Engineer: A loop leucine, flanked by alanine and isoleucine, marks the site on our target, the Pseudomonas two-component response regulator AlgR. The binder is an antibody Fv.

Target: MIYFIADHKYVTLRHEGGEVLLDEPLKALEDEFGDRFVRIHRNALVARERIERLQRTPLGHFQLFLRGLNGDALIVSRRHVAGVRKMMQQL

Starting design: VH: EVQLVESGGGLVQPGGSLRLSCATSGFTNILYTDSWVRQPPGKALEWLGFIRSPSKGGTTEYSASVKGRFSISRDNSQSILYLQMNTLRAEDSATYYCARWSEIFPTRDYWGQGTSVTVSS VL: DIVMTQSPSSLAVSAGEKVTMSCKSSQSVIDSEDLINSLAWYQQKPGQSPKLLIYWVAVRKSGVPDRFTGSGSGTDFTLTINGVQAEDLAVYYCKQDVNLITFGGGTKLELK

Co-folded model of the target and the binder:
Amino acid sequence: MIYFIADHKYVTLRHEGGEVLLDEPLKALEDEFGDRFVRIHRNALVARERIERLQRTPLGHFQLFLRGLNGDALIVSRRHVAGVRKMMQQL
Amino acid sequence: EVQLVESGGGLVQPGGSLRLSCATSGFTNILYTDSWVRQPPGKALEWLGFIRSPSKGGTTEYSASVKGRFSISRDNSQSILYLQMNTLRAEDSATYYCARWSEIFPTRDYWGQGTSVTVSS
Amino acid sequence: DIVMTQSPSSLAVSAGEKVTMSCKSSQSVIDSEDLINSLAWYQQKPGQSPKLLIYWVAVRKSGVPDRFTGSGSGTDFTLTINGVQAEDLAVYYCKQDVNLITFGGGTKLELK
Repeated sequence: MIYFIADHKYVTLRHEGGEVLLDEPLKALEDEFGDRFVRIHRNALVARERIERLQRTPLGHFQLFLRGLNGDALIVSRRHVAGVRKMMQQL
Repeated sequence: EVQLVESGGGLVQPGGSLRLSCATSGFTNILYTDSWVRQPPGKALEWLGFIRSPSKGGTTEYSASVKGRFSISRDNSQSILYLQMNTLRAEDSATYYCARWSEIFPTRDYWGQGTSVTVSS
Repeated sequence: DIVMTQSPSSLAVSAGEKVTMSCKSSQSVIDSEDLINSLAWYQQKPGQSPKLLIYWVAVRKSGVPDRFTGSGSGTDFTLTINGVQAEDLAVYYCKQDVNLITFGGGTKLELK
């Protein structure tokens, strides 16, 4: 499992073989998988094991790079940066 | 593979109507904003409007230059984006692009190849 | 409405020269939710669709050569090409997406 992204009534789970639609809310998935996933955005959870690096840009923005996404970066929203940094220090 | 393909362009008389289509393929249900952008020959890019993702209500916004004349819609499967153009004028002659932009993946910026619209008598 | 003003409208330069072009916004382009400077630069070569070059003022998209540098703050932004190459001949557009979407008028880059 790579990420969960909430869009309207469904959550998309990304894994190695593709994507699956789930009807569980993102909060419930966060509670269930909280030891394996971290919240990076109000609509996104990412697998801790998939994080390659957290990048701070010259203007102080943050983005994540994940294994299996071919260089696609994901935004880390400002309110979630502290939690992501704390998790990265524990790895 | 991710693709956006515009179609429906052509020659139309002033005052006429035309509907453009943008076929989207290779995308999943991720937070995207879909736009129409035009470019008259030798001129700058001009944003025309967008449609928000279903999670933001699927609402539309338009530039002042086309508001009231153009409308954007998307089918229930979100695989085809439409631009309905009414009351066409000579200054609407341009190449029309559809574009898809993500708020979560800042590197995911996709454009079609464009379709040509000519408005003349 | 945020107006994006680019200057100059065109440049003619020799290969290897340093080029600087300006983009000015009528108001801040910082997104209120994530406090991100939502200023992007696009490259459009003749007969092609626009391509994203730089996002968040200064972050190069993967595959964009190091000679391209974005900078700026507030409402004043700059794209610099350090050592122009023949393949860089294009029109360059800045874009904001904080309040609706607005492109600048473009800067056309030509070789002498």

Analyst: The structures and the changes in binding are all predictions, not measurements. H: and L: mark the binder's heavy and light chains, and target residues have no prefix. Numbering runs sequentially along each chain. Each mutant is built from, and compared with, the best design so far, called the reference.

Engineer: H:S55 in CDR-H2 hydrogen-bonds to D7 and touches H8, while L:D34 in CDR-L1 rests against S77. Any binding penalty from H:S55→N/L:D34→Q?

Analyst: Yes, a predicted penalty. The asparagine bonds to the H8 backbone and the glutamine to the R78 backbone. Losing the serine's bond to D7 may outweigh these gains, but either substitution could be responsible.

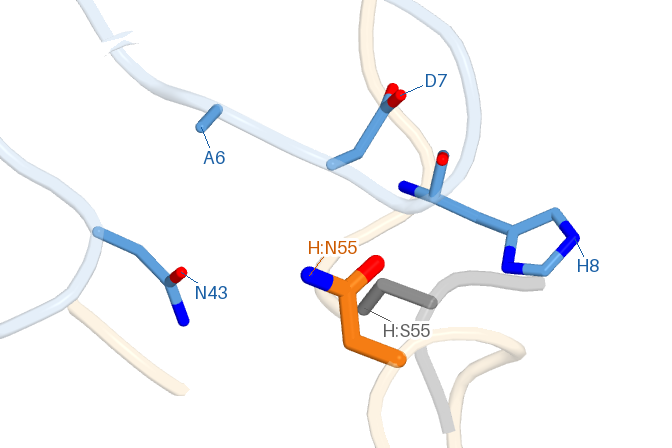
H:S55→N beside D7, H8 and N43, with the old side chain gray, the new one orange and target residues blue. These views use one predicted model apiece and draw its polar contacts as dashes; the description keeps to bonds found in a majority of the models.

Engineer: H:P54 lies against H8 and bonds to it through the backbone, and L:L35 touches R78. Predict the consequence of H:P54→N/L:L35→I for target engagement.

Analyst: Probably no change in computed engagement, so the reference stays. The asparagine touches H8 without that bond, and the isoleucine lets go of R78. New contacts, H:L31 with I5 and H:S55 with N43, may compensate.

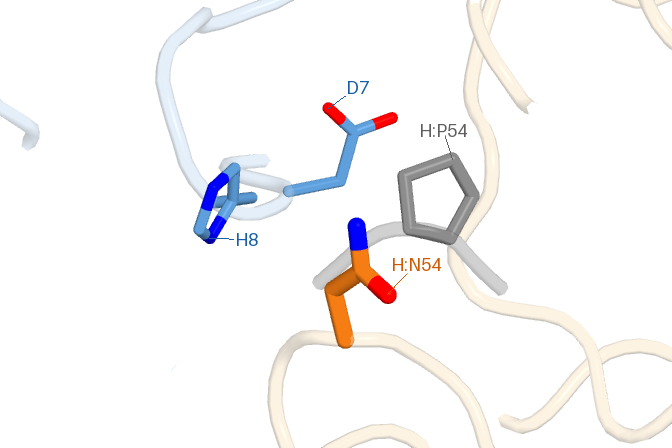
H:P54→N beside D7 and H8.

Engineer: H:L31 in CDR-H1 meets D7 and N43, and H:F105 in CDR-H3 sits against Y3, I5 and L74. What's the binding outcome of H:L31→M/H:F105→P?

Analyst: A large predicted reduction, with no reliable placement of the binder. Proline removes an aromatic ring from a hydrophobic patch and constrains the backbone, a plausible cause, though the methionine may contribute.

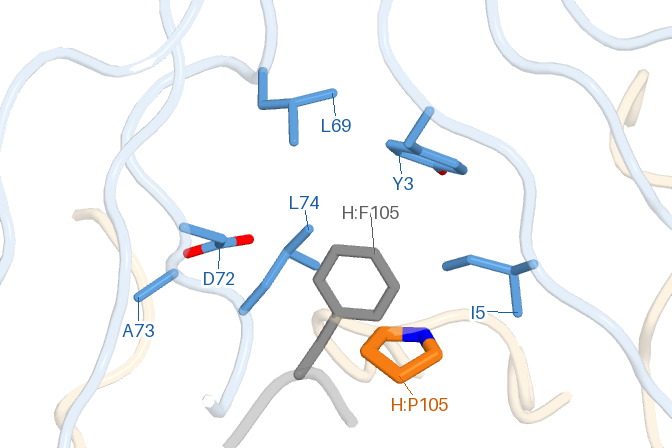
H:F105→P among Y3, I5 and L74.

Engineer: H:P54 touches H8, H:F105 covers that patch, H:R108 forms a salt bridge with D72, and L:I36 contacts H61 and I75. Briefly: H:P54→R/H:F105→I/H:R108→L/L:I36→T and binding?

Analyst: Predicted to impair it severely. The pose is too uncertain to read contacts from. Isoleucine may not fill the ring's space, leucine cannot form a salt bridge and threonine offers less nonpolar surface, but their effects cannot be separated.

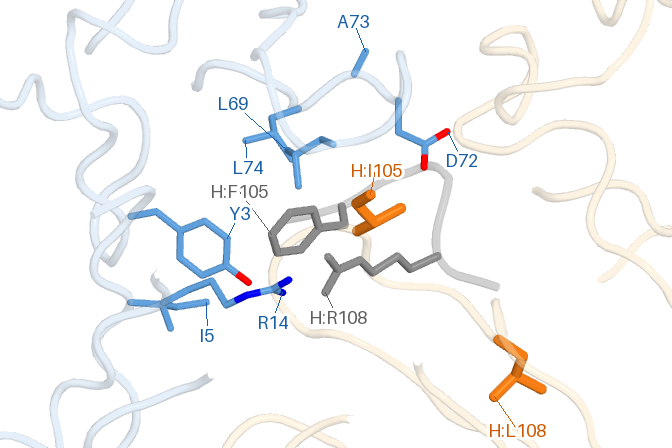
H:F105→I/H:R108→L near Y3, I5, R14, D72 and L74.

Engineer: H:P106 leans on L74, and L:L35 on R78. Does H:P106→A/L:L35→D bind more tightly or more loosely than the reference?

Analyst: More loosely, by prediction. Yet the alanine gains a backbone bond with A73 and touches I75, and the aspartate forms a salt bridge with R78. Proline's rigidity and its contact with L74 may be worth more than these additions.

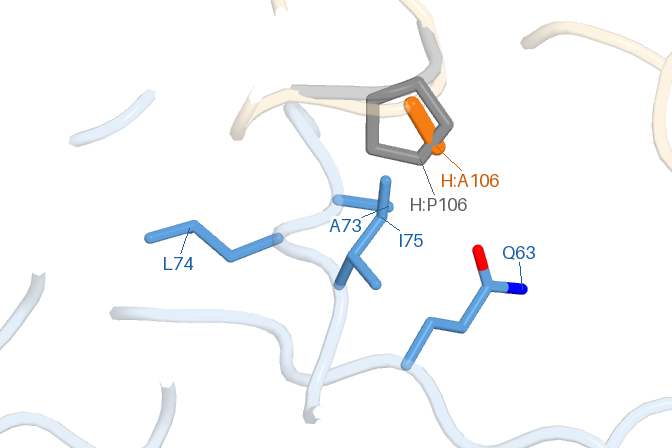
H:P106→A beside A73, L74 and I75.

Engineer: H:F105 contacts Y3, I5 and L74, while L:I36 meets H61 and I75. Any binding penalty from H:F105→R/L:I36→V?

Analyst: Yes, a heavy predicted penalty, and no dependable bound structure emerges. A charged arginine probably suits the hydrophobic patch poorly, although the shorter valine could also cost some packing.

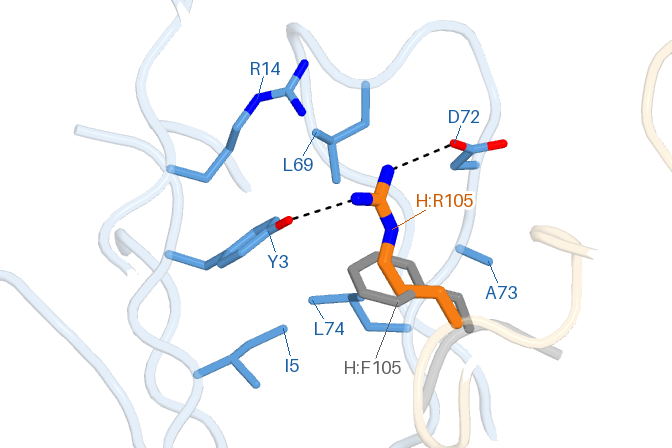
H:F105→R near Y3, I5, D72 and L74.

Engineer: H:S53 grazes D7, H:F105 covers the L74 patch, L:I36 touches H61 and I75, and framework residue L:Y55 hydrogen-bonds to Q63. Predict the consequence of H:S53→G/H:F105→D/L:I36→E/L:Y55→I.

Analyst: Much weaker engagement is expected, and the binder's position is unresolved. Burying carboxylates where hydrophobic side chains sit is likely costly, and isoleucine lacks the tyrosine's hydroxyl for bonding to Q63.

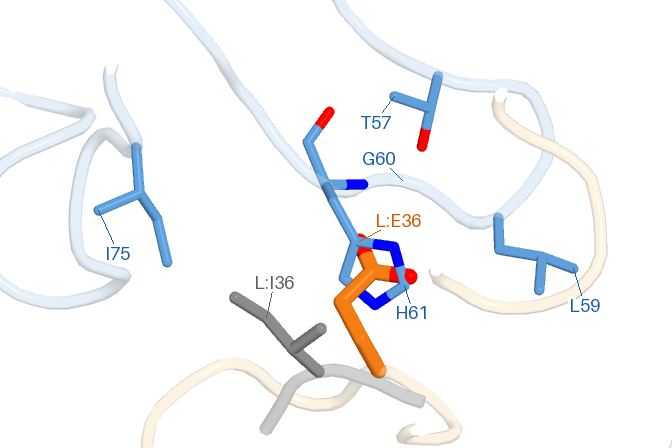
L:I36→E laid onto the earlier design's pose, near L59, H61 and I75.

Engineer: H:I104 nestles among I5, H41 and L74 and pairs backbone to backbone with I75. L:N37 touches L59. What's the binding outcome of H:I104→V/L:N37→G?

Analyst: A large computed reduction, without a trustworthy pose. Valine is only one carbon smaller, so the fit may be exacting. Alternatively, glycine may loosen CDR-L1 while giving up L59.

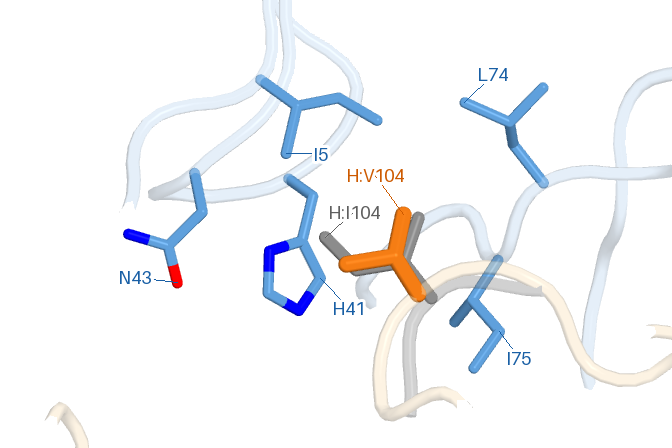
H:I104→V among I5, H41, L74 and I75.

Engineer: H:P54 contacts H8, and H:F105 contacts Y3, I5 and L74. Briefly: H:P54→F/H:F105→Y and binding?

Analyst: Impairs it, in the prediction. H:F54 touches H8 without the backbone bond. The tyrosine hydrogen-bonds to Y3 and meets L69, D72 and L74, but both it and H:I104 lose I5. Accommodating the hydroxyl may pull CDR-H3 off that hydrophobic contact.

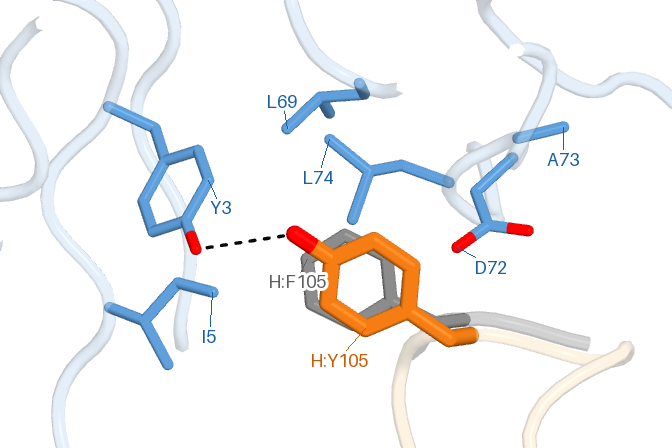
H:F105→Y near Y3, I5, L69, D72 and L74.

Engineer: H:T28 hydrogen-bonds to E19, and H:R108 pairs with D72 while lying near the like-charged R14. Is H:T28→G/H:R108→T tighter or looser than the reference?

Analyst: Neither; it is predicted to bind about as well, so the starting design remains the reference. The glycine only brushes E19, and the threonine has no stable contact. The lost polar interactions may be worth little, or relief from R14 repulsion may offset them.

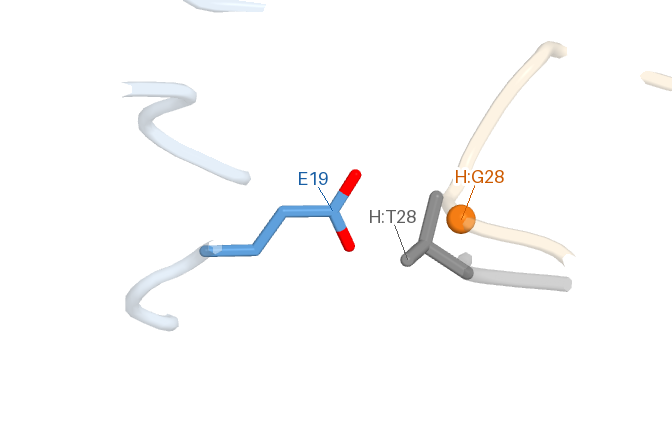
H:T28→G beside E19.

Engineer: H:P54 rests on H8, and L:D34 on S77. Any binding penalty from H:P54→R/L:D34→E?

Analyst: None; it's a large predicted bonus, and this mutant becomes the reference. The arginine still touches H8. The glutamate keeps S77, reaches I75 and bonds to the R78 backbone, so its extra length may help. Glutamine makes that bond too in a mutant that fares worse, so the bond alone is no explanation, and the arginine may share the credit.

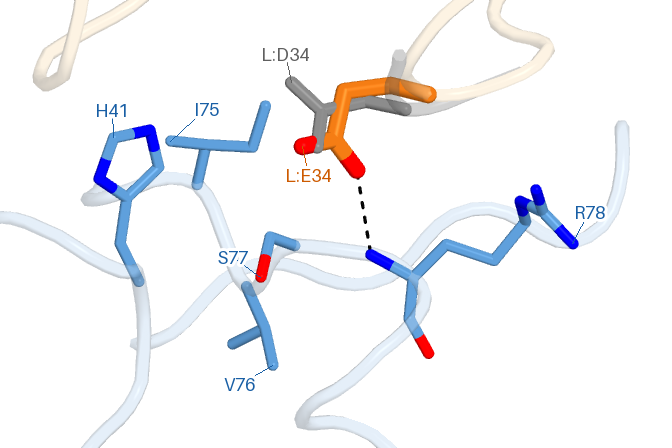
L:D34→E beside I75, S77 and R78.

Engineer: H:F27 in CDR-H1 just skims E19, and L:S38 in CDR-L1 has no lasting target contact. Predict the consequence of H:F27→I/L:S38→Q.

Analyst: Probably stronger engagement, as modelled, and both substitutions carry forward. Neither new residue holds the target steadily. Elsewhere, L:E34 gains a hydrogen bond to S77, H:S55 bonds to the H8 backbone, and H:T107 switches from D72 to the A73 backbone. That suggests an indirect effect on loop shape.

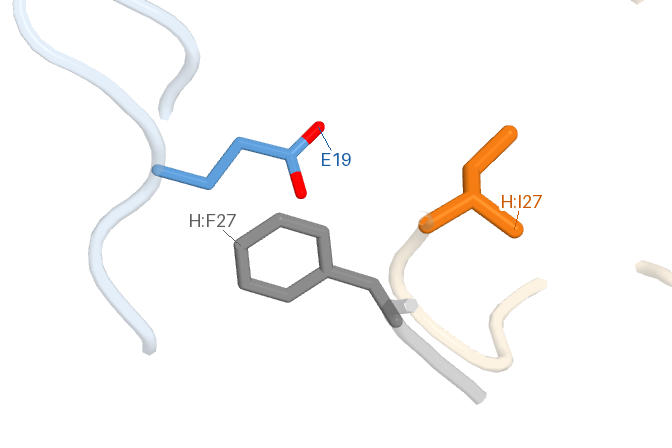
H:F27→I near E19.

Engineer: H:P106 sits against L74, and L:I36 against H61. What's the binding outcome of H:P106→S/L:I36→H?

Analyst: A predicted reduction. The histidine keeps H61, and the serine bonds to Q63 and A73 and trades L74 for I75. L:E34 loses its I75 contact and S77 bond. As with alanine at H:106, added hydrogen bonds seem not to replace what proline provides.

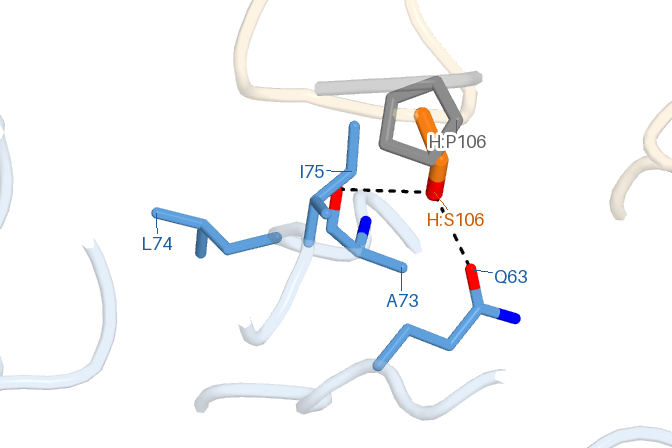
H:P106→S beside Q63, A73, L74 and I75.

Engineer: H:I27 and H:G58 have no stable target contact, and H:I30 grazes D7. L:L35 touches R78 and bonds to H61 through its backbone. Briefly: H:I27→F/H:I30→G/H:G58→E/L:L35→K and binding?

Analyst: Predicted to improve it, making this the reference, with phenylalanine restored at H:27. The lysine keeps the leucine's contacts despite R78's like charge, perhaps through its long aliphatic stem. The substituted heavy-chain residues make little or no contact, but H:R54 gains a salt bridge with D7 and H:L31 shifts to T12. Glycine at H:30 may permit that rearrangement, though no substitution is isolated.

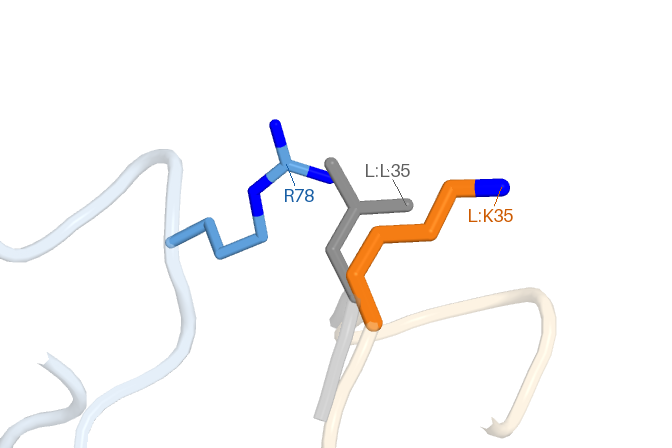
L:L35→K beside R78.

Engineer: H:T107 bonds to the A73 backbone, and L:W56 in CDR-L2 spans T57, Q63 and I75. Does H:T107→S/L:W56→V bind more tightly or more loosely than the reference?

Analyst: Far more loosely, by prediction. The valine has no steady hold on the target, the serine only skims D72 and A73, and H:I104 loses H41. Valine is probably too small to replace the broad indole, though the lost A73 bond may also matter.

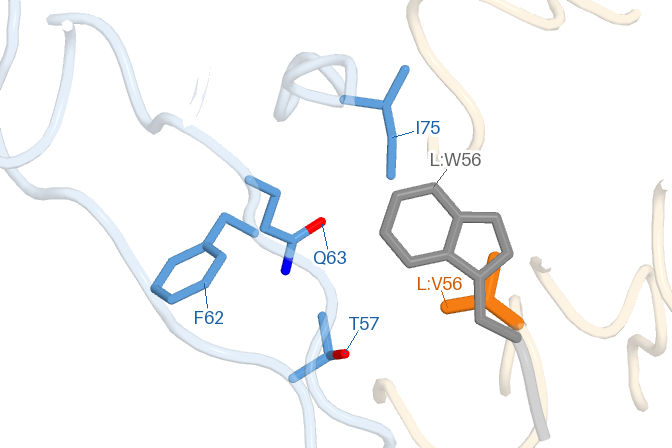
L:W56→V near T57, Q63 and I75.

Engineer: Which design is best overall?

Analyst: The one carrying H:I30→G/H:P54→R/H:G58→E/L:D34→E/L:L35→K/L:S38→Q. It is predicted to bind far better than the start, with a confidently modelled interface.

Its sequence: VH: EVQLVESGGGLVQPGGSLRLSCATSGFTNGLYTDSWVRQPPGKALEWLGFIRSRSKGETTEYSASVKGRFSISRDNSQSILYLQMNTLRAEDSATYYCARWSEIFPTRDYWGQGTSVTVSS VL: DIVMTQSPSSLAVSAGEKVTMSCKSSQSVIDSEEKINQLAWYQQKPGQSPKLLIYWVAVRKSGVPDRFTGSGSGTDFTLTINGVQAEDLAVYYCKQDVNLITFGGGTKLELK

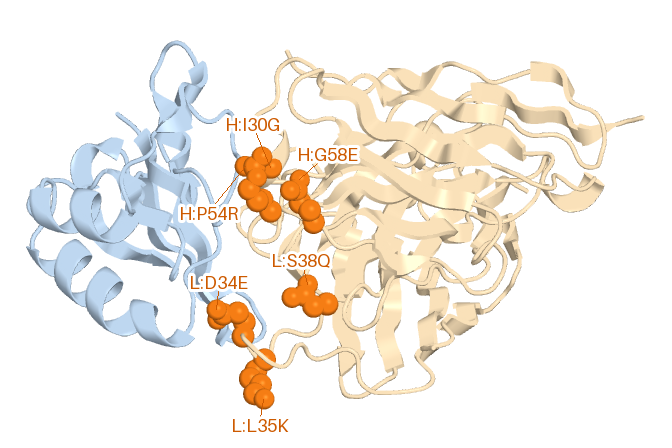
The whole final complex, with the target pale blue, the binder pale orange and side chains that differ from the start as orange spheres.

Engineer: What does this target want from a binder?

Analyst: The predictions favor a hydrophobic CDR-H3 core: isoleucine at H:104 against I5 and H41, phenylalanine at H:105 across Y3, I5 and L74, and proline at H:106 on L74. Beside it, they favor a broad aromatic at L:56 over T57, Q63 and I75. At the edges they favor long charged side chains, with arginine at H:54 by D7 and glutamate at L:34 reaching S77 and the R78 backbone. H:28 and H:108 appear more forgiving.

Because the substitutions come in groups, each assignment is an inference. On that basis, the predictions argue against shrinking the core residues, putting charge or a hydroxyl at H:105, or trading close hydrophobic contact for extra hydrogen bonds.